The target is the regulatory protein RecX from Micrococcales, or possibly one domain of it: MLDRFTEVGLIDDAEYARMLVRSRHESRGLARRALAVELRRKGIDPELATEALGQVDDDAEQASARELVRRRWRPGLDRDVQTRRLLAMLARKGYPSGLSHRVVAEMRDDEGWSDAVEADE

The starting design is a minibinder of 64 residues: MSGGMSEEEIRARRLYERAYEEFKEDPDPEDFELAKELLERGRYEEVEFLVKYLRRRAERRRSQ

Structure prediction before any mutation:
Amino acid sequence: MLDRFTEVGLIDDAEYARMLVRSRHESRGLARRALAVELRRKGIDPELATEALGQVDDDAEQASARELVRRRWRPGLDRDVQTRRLLAMLARKGYPSGLSHRVVAEMRDDEGWSDAVEADE
Amino acid sequence: MSGGMSEEEIRARRLYERAYEEFKEDPDPEDFELAKELLERGRYEEVEFLVKYLRRRAERRRSQ
């Protein structure tokens, strides 16, 4: 049985979890796995964490991963170096390996990588 | 939208600064980084909630 203070604490934690998930995904591009780790470290009940993470679905993660990679493309680096750096960055932000590889491959196929003429200078 | 601060922004920044002083010995700096991100994005009501939540959470943990 939950008393009134326990119920208020769970309501507070749910709102905090939703705010953290939305804000950190929007501002830092964290994927669900990284957000889940943060919520657990904060002591948020797992059911509340799962519900808050529902704000970020597969499409949102994919869109975010694509944007992160696009923003971090660096003229002048070779393809293999950039692939390693981008995969490491996505891993640190909690993106699944399969999604990360697909998104980086898309970027390699796009014209942004083919404009590396200035990389030799 | 280039100009000075609204009352809402001023209140949120003041609440953030007071909480930072109160919790500067706190080992969890990520909540204050979250508050700073919210301030920079103009999410002042969320800053106020977060600061008050941190105080309520700290009080719950002390009384357990």

The site is largely helical. Target Tyr16, Met19 and Leu20 form a hydrophobic patch between an acidic group (Asp12, Asp13, Glu15) and a basic one (Arg22, Arg24, Arg28, Arg41, Lys42), and the binder meets them mainly with its second and third helices. All structures and binding outcomes described here are computed predictions, not measurements. Each mutant is made from the running best, initially the starting design, and mutated residues always belong to the binder.

The first mutant combines p.Arg56Tyr, p.Arg57Leu and p.Arg61Met in helix 3. Arg56 forms a salt bridge with target Asp12, Arg57 grazes the site, and Arg61 hydrogen-bonds to the backbone of target Lys42. This variant will presumably bind far more weakly than the running best. Tyr56 rests on target Gly9, which probably cannot replace the two lost polar links.

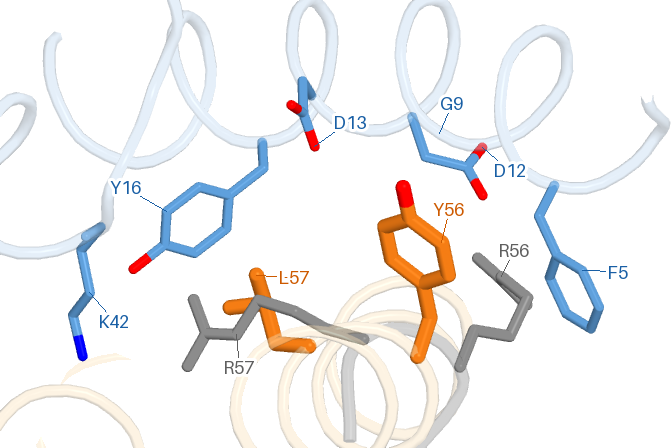
Mutations p.Arg56Tyr and p.Arg57Leu near target Gly9, Asp12 and Lys42, with old side chains gray, new ones orange and target residues blue. Dashes in these pictures mark polar contacts in a single prediction; the text goes by what most predictions agree on, which may be fewer bonds.

Next come p.Asp28Arg, p.Glu37Gln and p.Arg41Tyr. Asp28 pairs with target Lys42 and Glu37 with target Arg24 and Arg28, while binder Arg41 is peripheral. The set is predicted to fall far short of the running best. Gln37 hydrogen-bonds to target Ser23 and Ser27, but the new arginine faces target Arg41, suggesting that charge complementarity suffers.

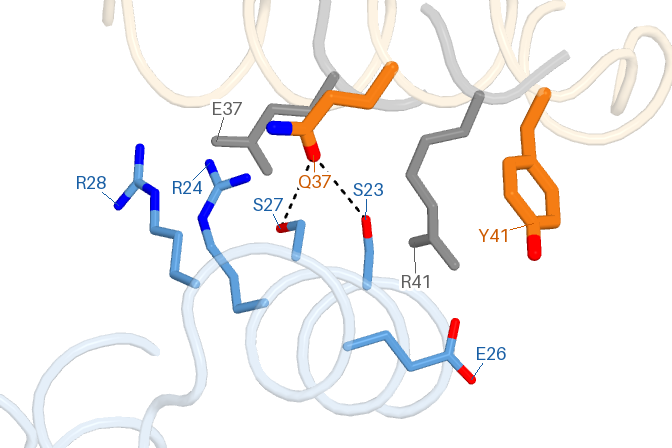
Mutations p.Glu37Gln and p.Arg41Tyr near target Ser23, Arg24, Ser27 and Arg28.

The pair p.Glu46Ala and p.Tyr53Ala trims two side chains. Glu46 contacts target Met19 and Arg22, while Tyr53 lies against target Asp12, Asp13 and Tyr16, hydrogen-bonding to Asp13. The change likely disfavors complex formation strongly. No reliable bound arrangement emerges, plausibly because methyl groups cannot cover these surfaces.

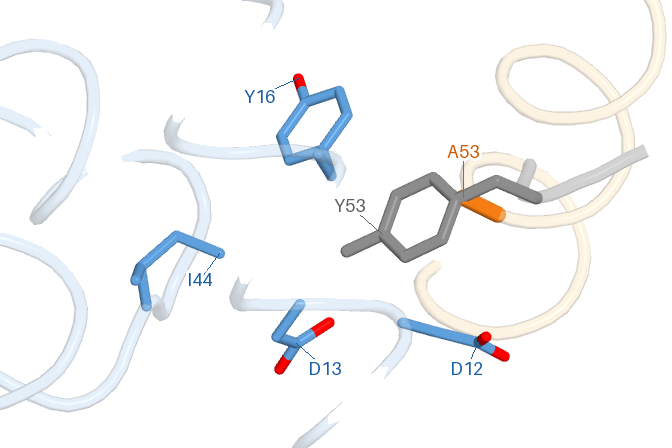
Mutation p.Tyr53Ala near target Asp12, Asp13 and Tyr16.

With p.Leu38Ile, p.Phe49Ala and p.Tyr53Arg, the same tyrosine changes alongside Leu38, which touches target Met19, and Phe49, which covers target Glu15, Tyr16 and Met19. Our model suggests that this greatly hinders recognition. The binder has no dependable placement, perhaps for want of both aromatic rings.

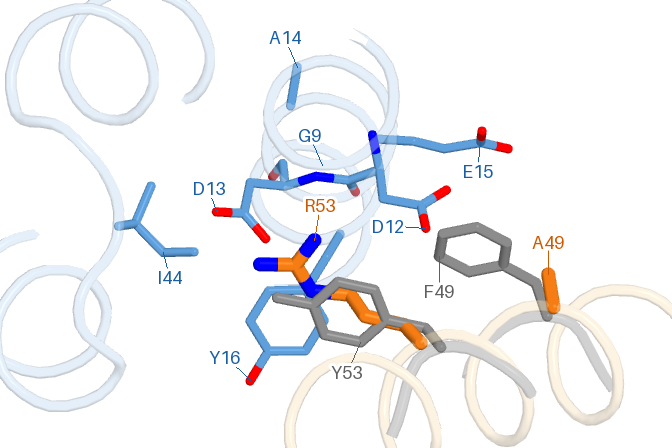
Mutations p.Tyr53Arg and p.Phe49Ala, overlaid on the earlier pose, near target Asp13, Glu15 and Tyr16.

Another mutant carries p.Leu34Arg, p.Arg43Val and p.Arg56Gln. Leu34 brushes the hydrophobic patch, Arg43 sits near the like charge of target Arg22, and Arg56 pairs with target Asp12. In the running best, these mutations seem very unfavorable to predicted binding. Arg34 meets target Ser23, but the Asp12 bridge and two backbone hydrogen bonds disappear, probably outweighing any relief from repulsion.

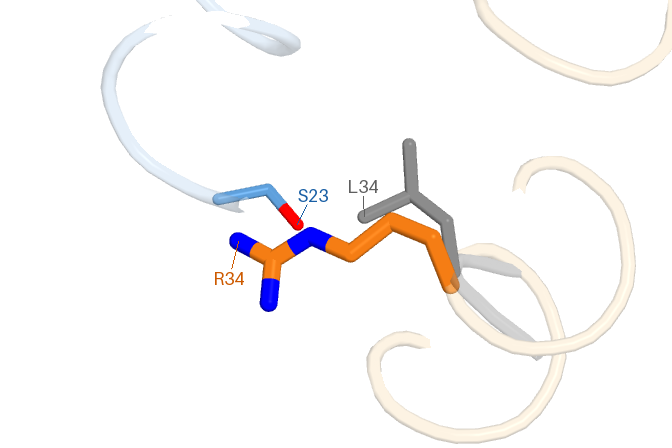
Mutation p.Leu34Arg near target Ser23, with the old binder overlaid on the new pose.

Mutations p.Ser2Leu and p.Glu30Ser replace a serine without steady contacts and a glutamate that pairs with target Arg41 but lies near target Glu38. The variant is expected to bind more strongly, and it becomes the running best. Ser30 keeps a backbone hydrogen bond with target Arg24 and adds a hydrogen bond to target Lys42. A small neutral residue may suit these mixed charges, although a contribution from Leu2, which stays off the target, cannot be excluded.

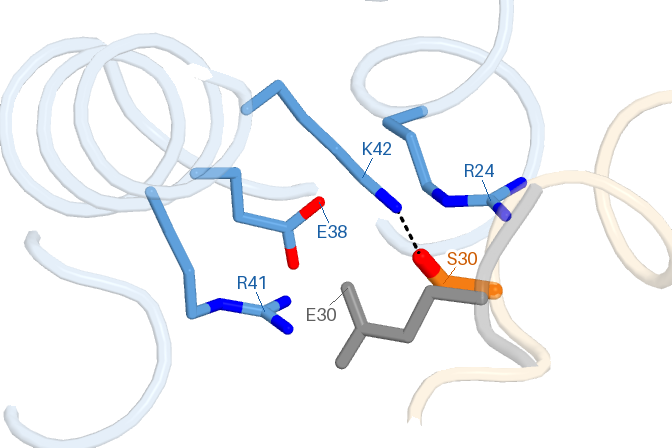
Mutation p.Glu30Ser near target Arg24, Glu38, Arg41 and Lys42.

The set p.Asp31Phe, p.Glu33His and p.Arg56Lys alters residues that bridge to target Lys42, Arg28 and Asp12, respectively. It is computed to underperform the running best by a wide margin. Phe31 still touches target Tyr16, without the aspartate's hydrogen bond, and the loss of all three bridges is the likely cost. Even lysine fails to hold Asp12 here.

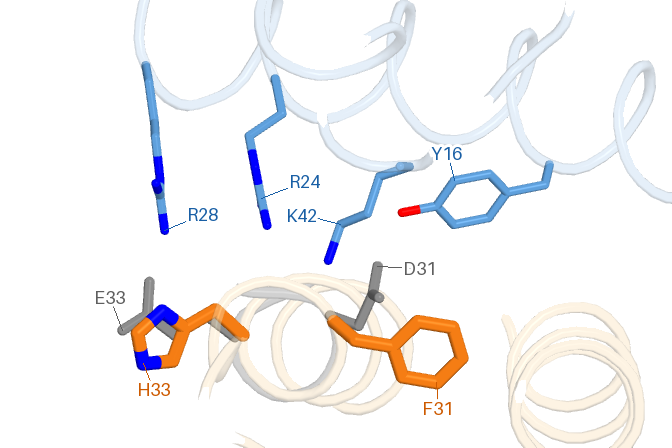
Mutations p.Asp31Phe and p.Glu33His near target Tyr16, Arg28 and Lys42.

In p.Glu33Asp with p.Tyr53Arg, the partner of target Arg28 is shortened and the ring beside target Tyr16 is replaced. The pair likely disfavors complex formation. Asp33 seems too short to keep its bridge, and Arg53 pairs with target Asp13 while binder Arg60 ceases to do so.

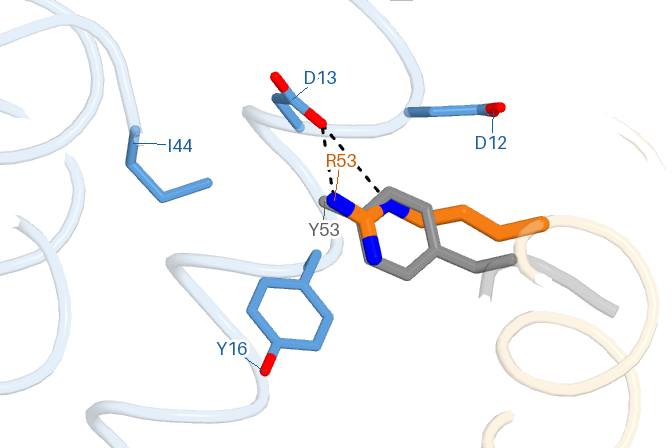
Mutation p.Tyr53Arg near target Asp12, Asp13 and Tyr16.

Mutations p.Glu37Tyr and p.Tyr53Asn affect the acid that engages target Arg24 and Arg28 and the ring over target Asp13 and Tyr16. Modelling suggests that recognition is severely hindered. Tyr37 lies on target Ser23 and Ser27 and hydrogen-bonds to Glu26, while Asn53 scarcely reaches the surface. The new contacts apparently do not repay the lost bridges and packing.

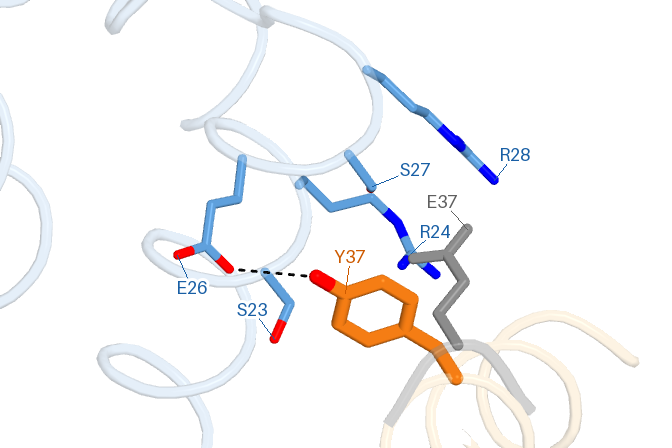
Mutation p.Glu37Tyr near target Ser23, Arg24, Glu26, Ser27 and Arg28.

The following mutant joins p.Asp28Tyr, p.Leu34Lys and p.Leu38Arg. In the running best, Asp28 pairs with target Arg41 and Lys42, Leu34 rests on target Leu20 and Arg24, and Leu38 on target Met19. The combination seems highly unfavorable to modelled binding. No trustworthy pose results, possibly because positive charges now face a hydrophobic patch bordered by arginines.

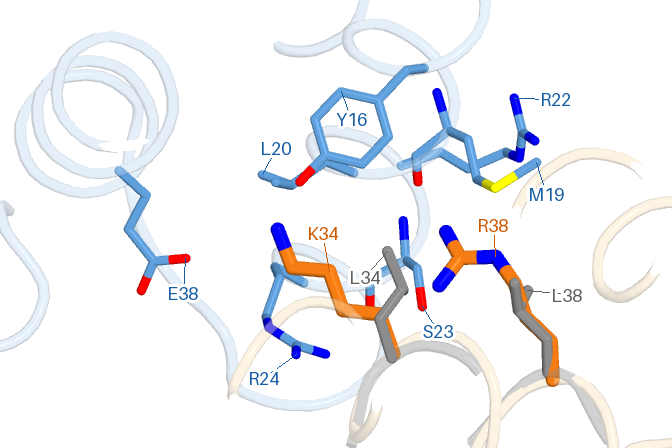
Mutations p.Leu34Lys and p.Leu38Arg, overlaid on the earlier pose, near target Met19, Leu20 and Arg24.

Together, p.Phe49Trp and p.Tyr53Arg change both rings that contact target Tyr16. This variant is expected to bind more weakly than the running best. Trp49 retains the phenylalanine's contacts and adds target Asp12, but Arg53 again takes over target Asp13 from binder Arg60. Binder Leu34 and Leu50 also lose some packing, which may contribute.

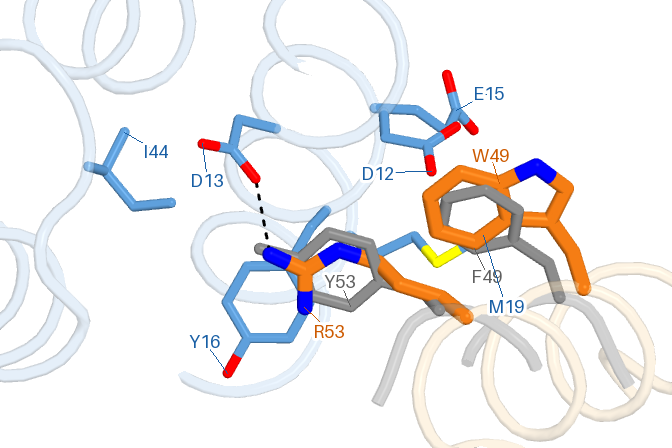
Mutations p.Phe49Trp and p.Tyr53Arg near target Asp13, Glu15, Tyr16 and Met19.

Mutations p.Asp28Gln, p.Glu33Asp and p.Arg61Trp involve the partners of target Arg41, Lys42 and Arg28. Their predicted standing is far below the running best. Gln28 and Asp33 make only glancing contact and Trp61 has no steady partner, suggesting that this basic edge needs both charge and reach.

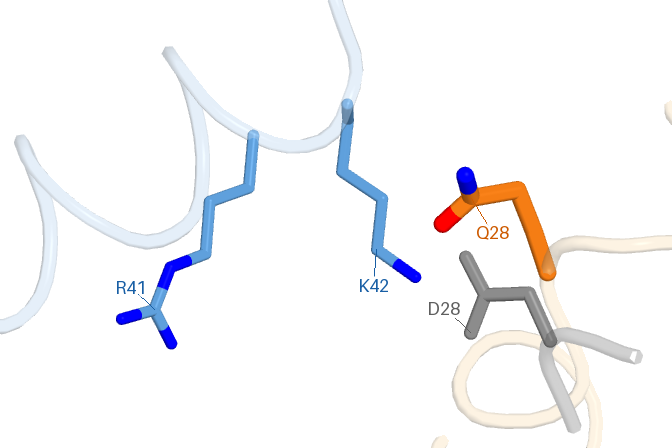
Mutation p.Asp28Gln near target Arg41 and Lys42, with the old binder overlaid on the new pose.

The set p.Asp28Glu, p.Ser30Met and p.Asp31His changes three residues that converge on target Lys42. It likely disfavors complex formation to a large degree. His31 lies against the lysine, but none of the three keeps its polar bonds, so short oxygen-bearing side chains appear to fit here.

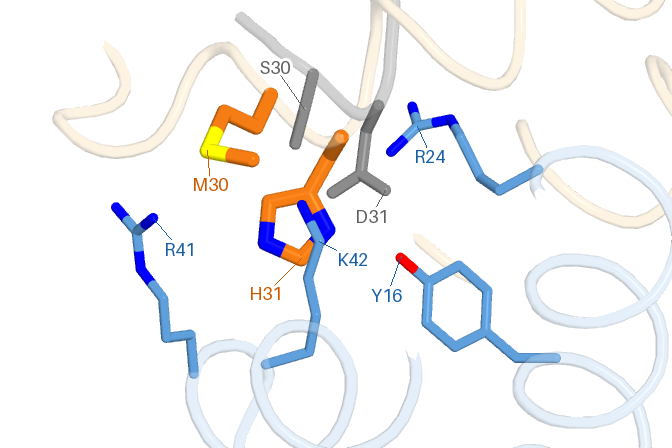
Mutations p.Asp31His and p.Ser30Met near target Tyr16, Arg24, Arg41 and Lys42.

With p.Leu34Glu, p.Leu38Asn and p.Leu50Ile, three leucines that together cover target Tyr16, Met19 and Leu20 are replaced. Our model suggests much poorer recognition. The binder cannot be placed with confidence, probably because two polar residues now face nonpolar surface; the isoleucine's share is unknown.

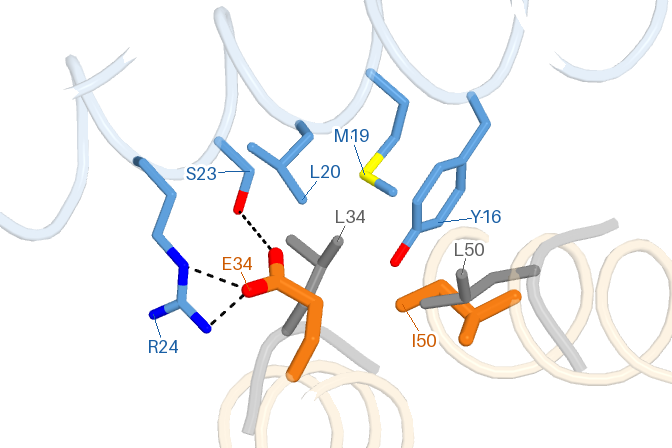
Mutations p.Leu34Glu and p.Leu50Ile near target Tyr16, Met19 and Leu20.

Mutations p.Glu8Ala, p.Leu15Ala and p.Phe49Trp alter two helix 1 residues without steady target contacts and the ring over target Glu15, Tyr16 and Met19. They seem favorable to predicted binding, and all three enter the running best. Trp49 keeps the same partners, while binder Glu37 gains a hydrogen bond to target Ser23 and packing against Arg24. The larger ring may cover the patch more fully, but its effect cannot be separated from that of the alanines.

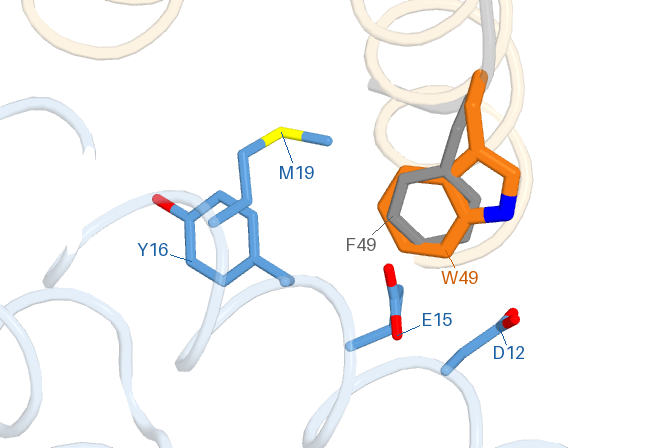
Mutation p.Phe49Trp near target Glu15, Tyr16 and Met19.

The pair p.Met1Pro and p.Tyr53Arg changes a terminal residue with no steady partner and the tyrosine bonded to target Asp13. The variant is expected to bind far more weakly than the running best. Arg53 bridges to Asp13, but binder Leu50, Arg60 and Arg61 each lose a contact, suggesting that helix 3 sits less well.

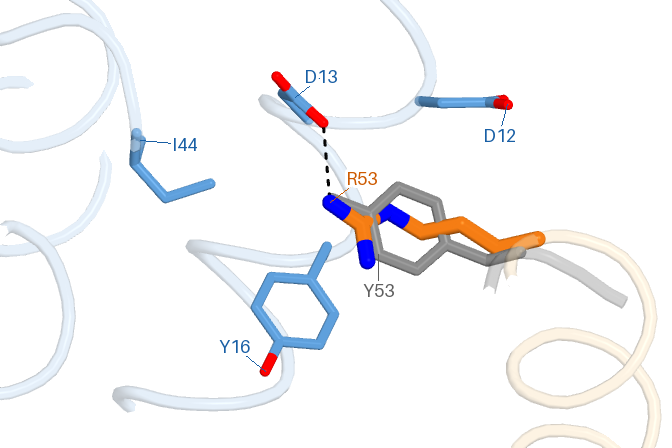
Mutation p.Tyr53Arg beside target Asp12, Asp13 and Tyr16.

In p.Gly3Pro with p.Tyr53Arg, the same tyrosine changes alongside a glycine outside the interface. This set is predicted to underperform the running best. Arg53 again pairs with target Asp13 as binder Arg60 lets go, so the two arginines may compete. The contacts do not explain why the loss is smaller than in the preceding mutant.

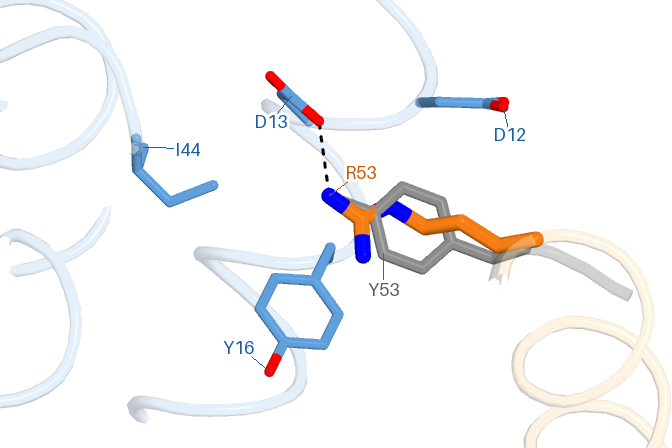
Mutation p.Tyr53Arg with target Asp12, Asp13, Tyr16 and Ile44.

The best design overall, which has a confidently predicted interface, carries p.Ser2Leu, p.Glu8Ala, p.Leu15Ala, p.Glu30Ser and p.Phe49Trp: MLGGMSEAEIRARRAYERAYEEFKEDPDPSDFELAKELLERGRYEEVEWLVKYLRRRAERRRSQ

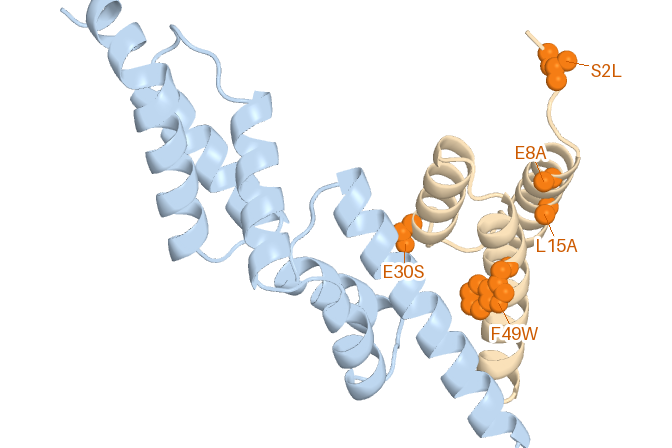
The final complex, with the target pale blue, the binder pale orange and side chains that differ from the start as orange spheres.

The predictions favor a binder that covers target Tyr16, Met19 and Leu20 with leucines at positions 34, 38 and 50, a large aromatic residue at 49 and tyrosine at 53. Toward the target's basic residues, they favor binder Asp28, Asp31, Glu33, Glu37 and Glu46, with a small polar residue at 30. Binder Arg56 and Arg60 serve target Asp12 and Asp13, and binder Arg61 holds the backbone of target Lys42. Because the mutations come in groups, these individual preferences remain inferences. On that basis, the predictions argue against polar or charged replacements for the central leucines, against neutralizing, reversing or resizing the acids listed, and against arginine at 53, which accompanies a poorer outcome in every combination tried.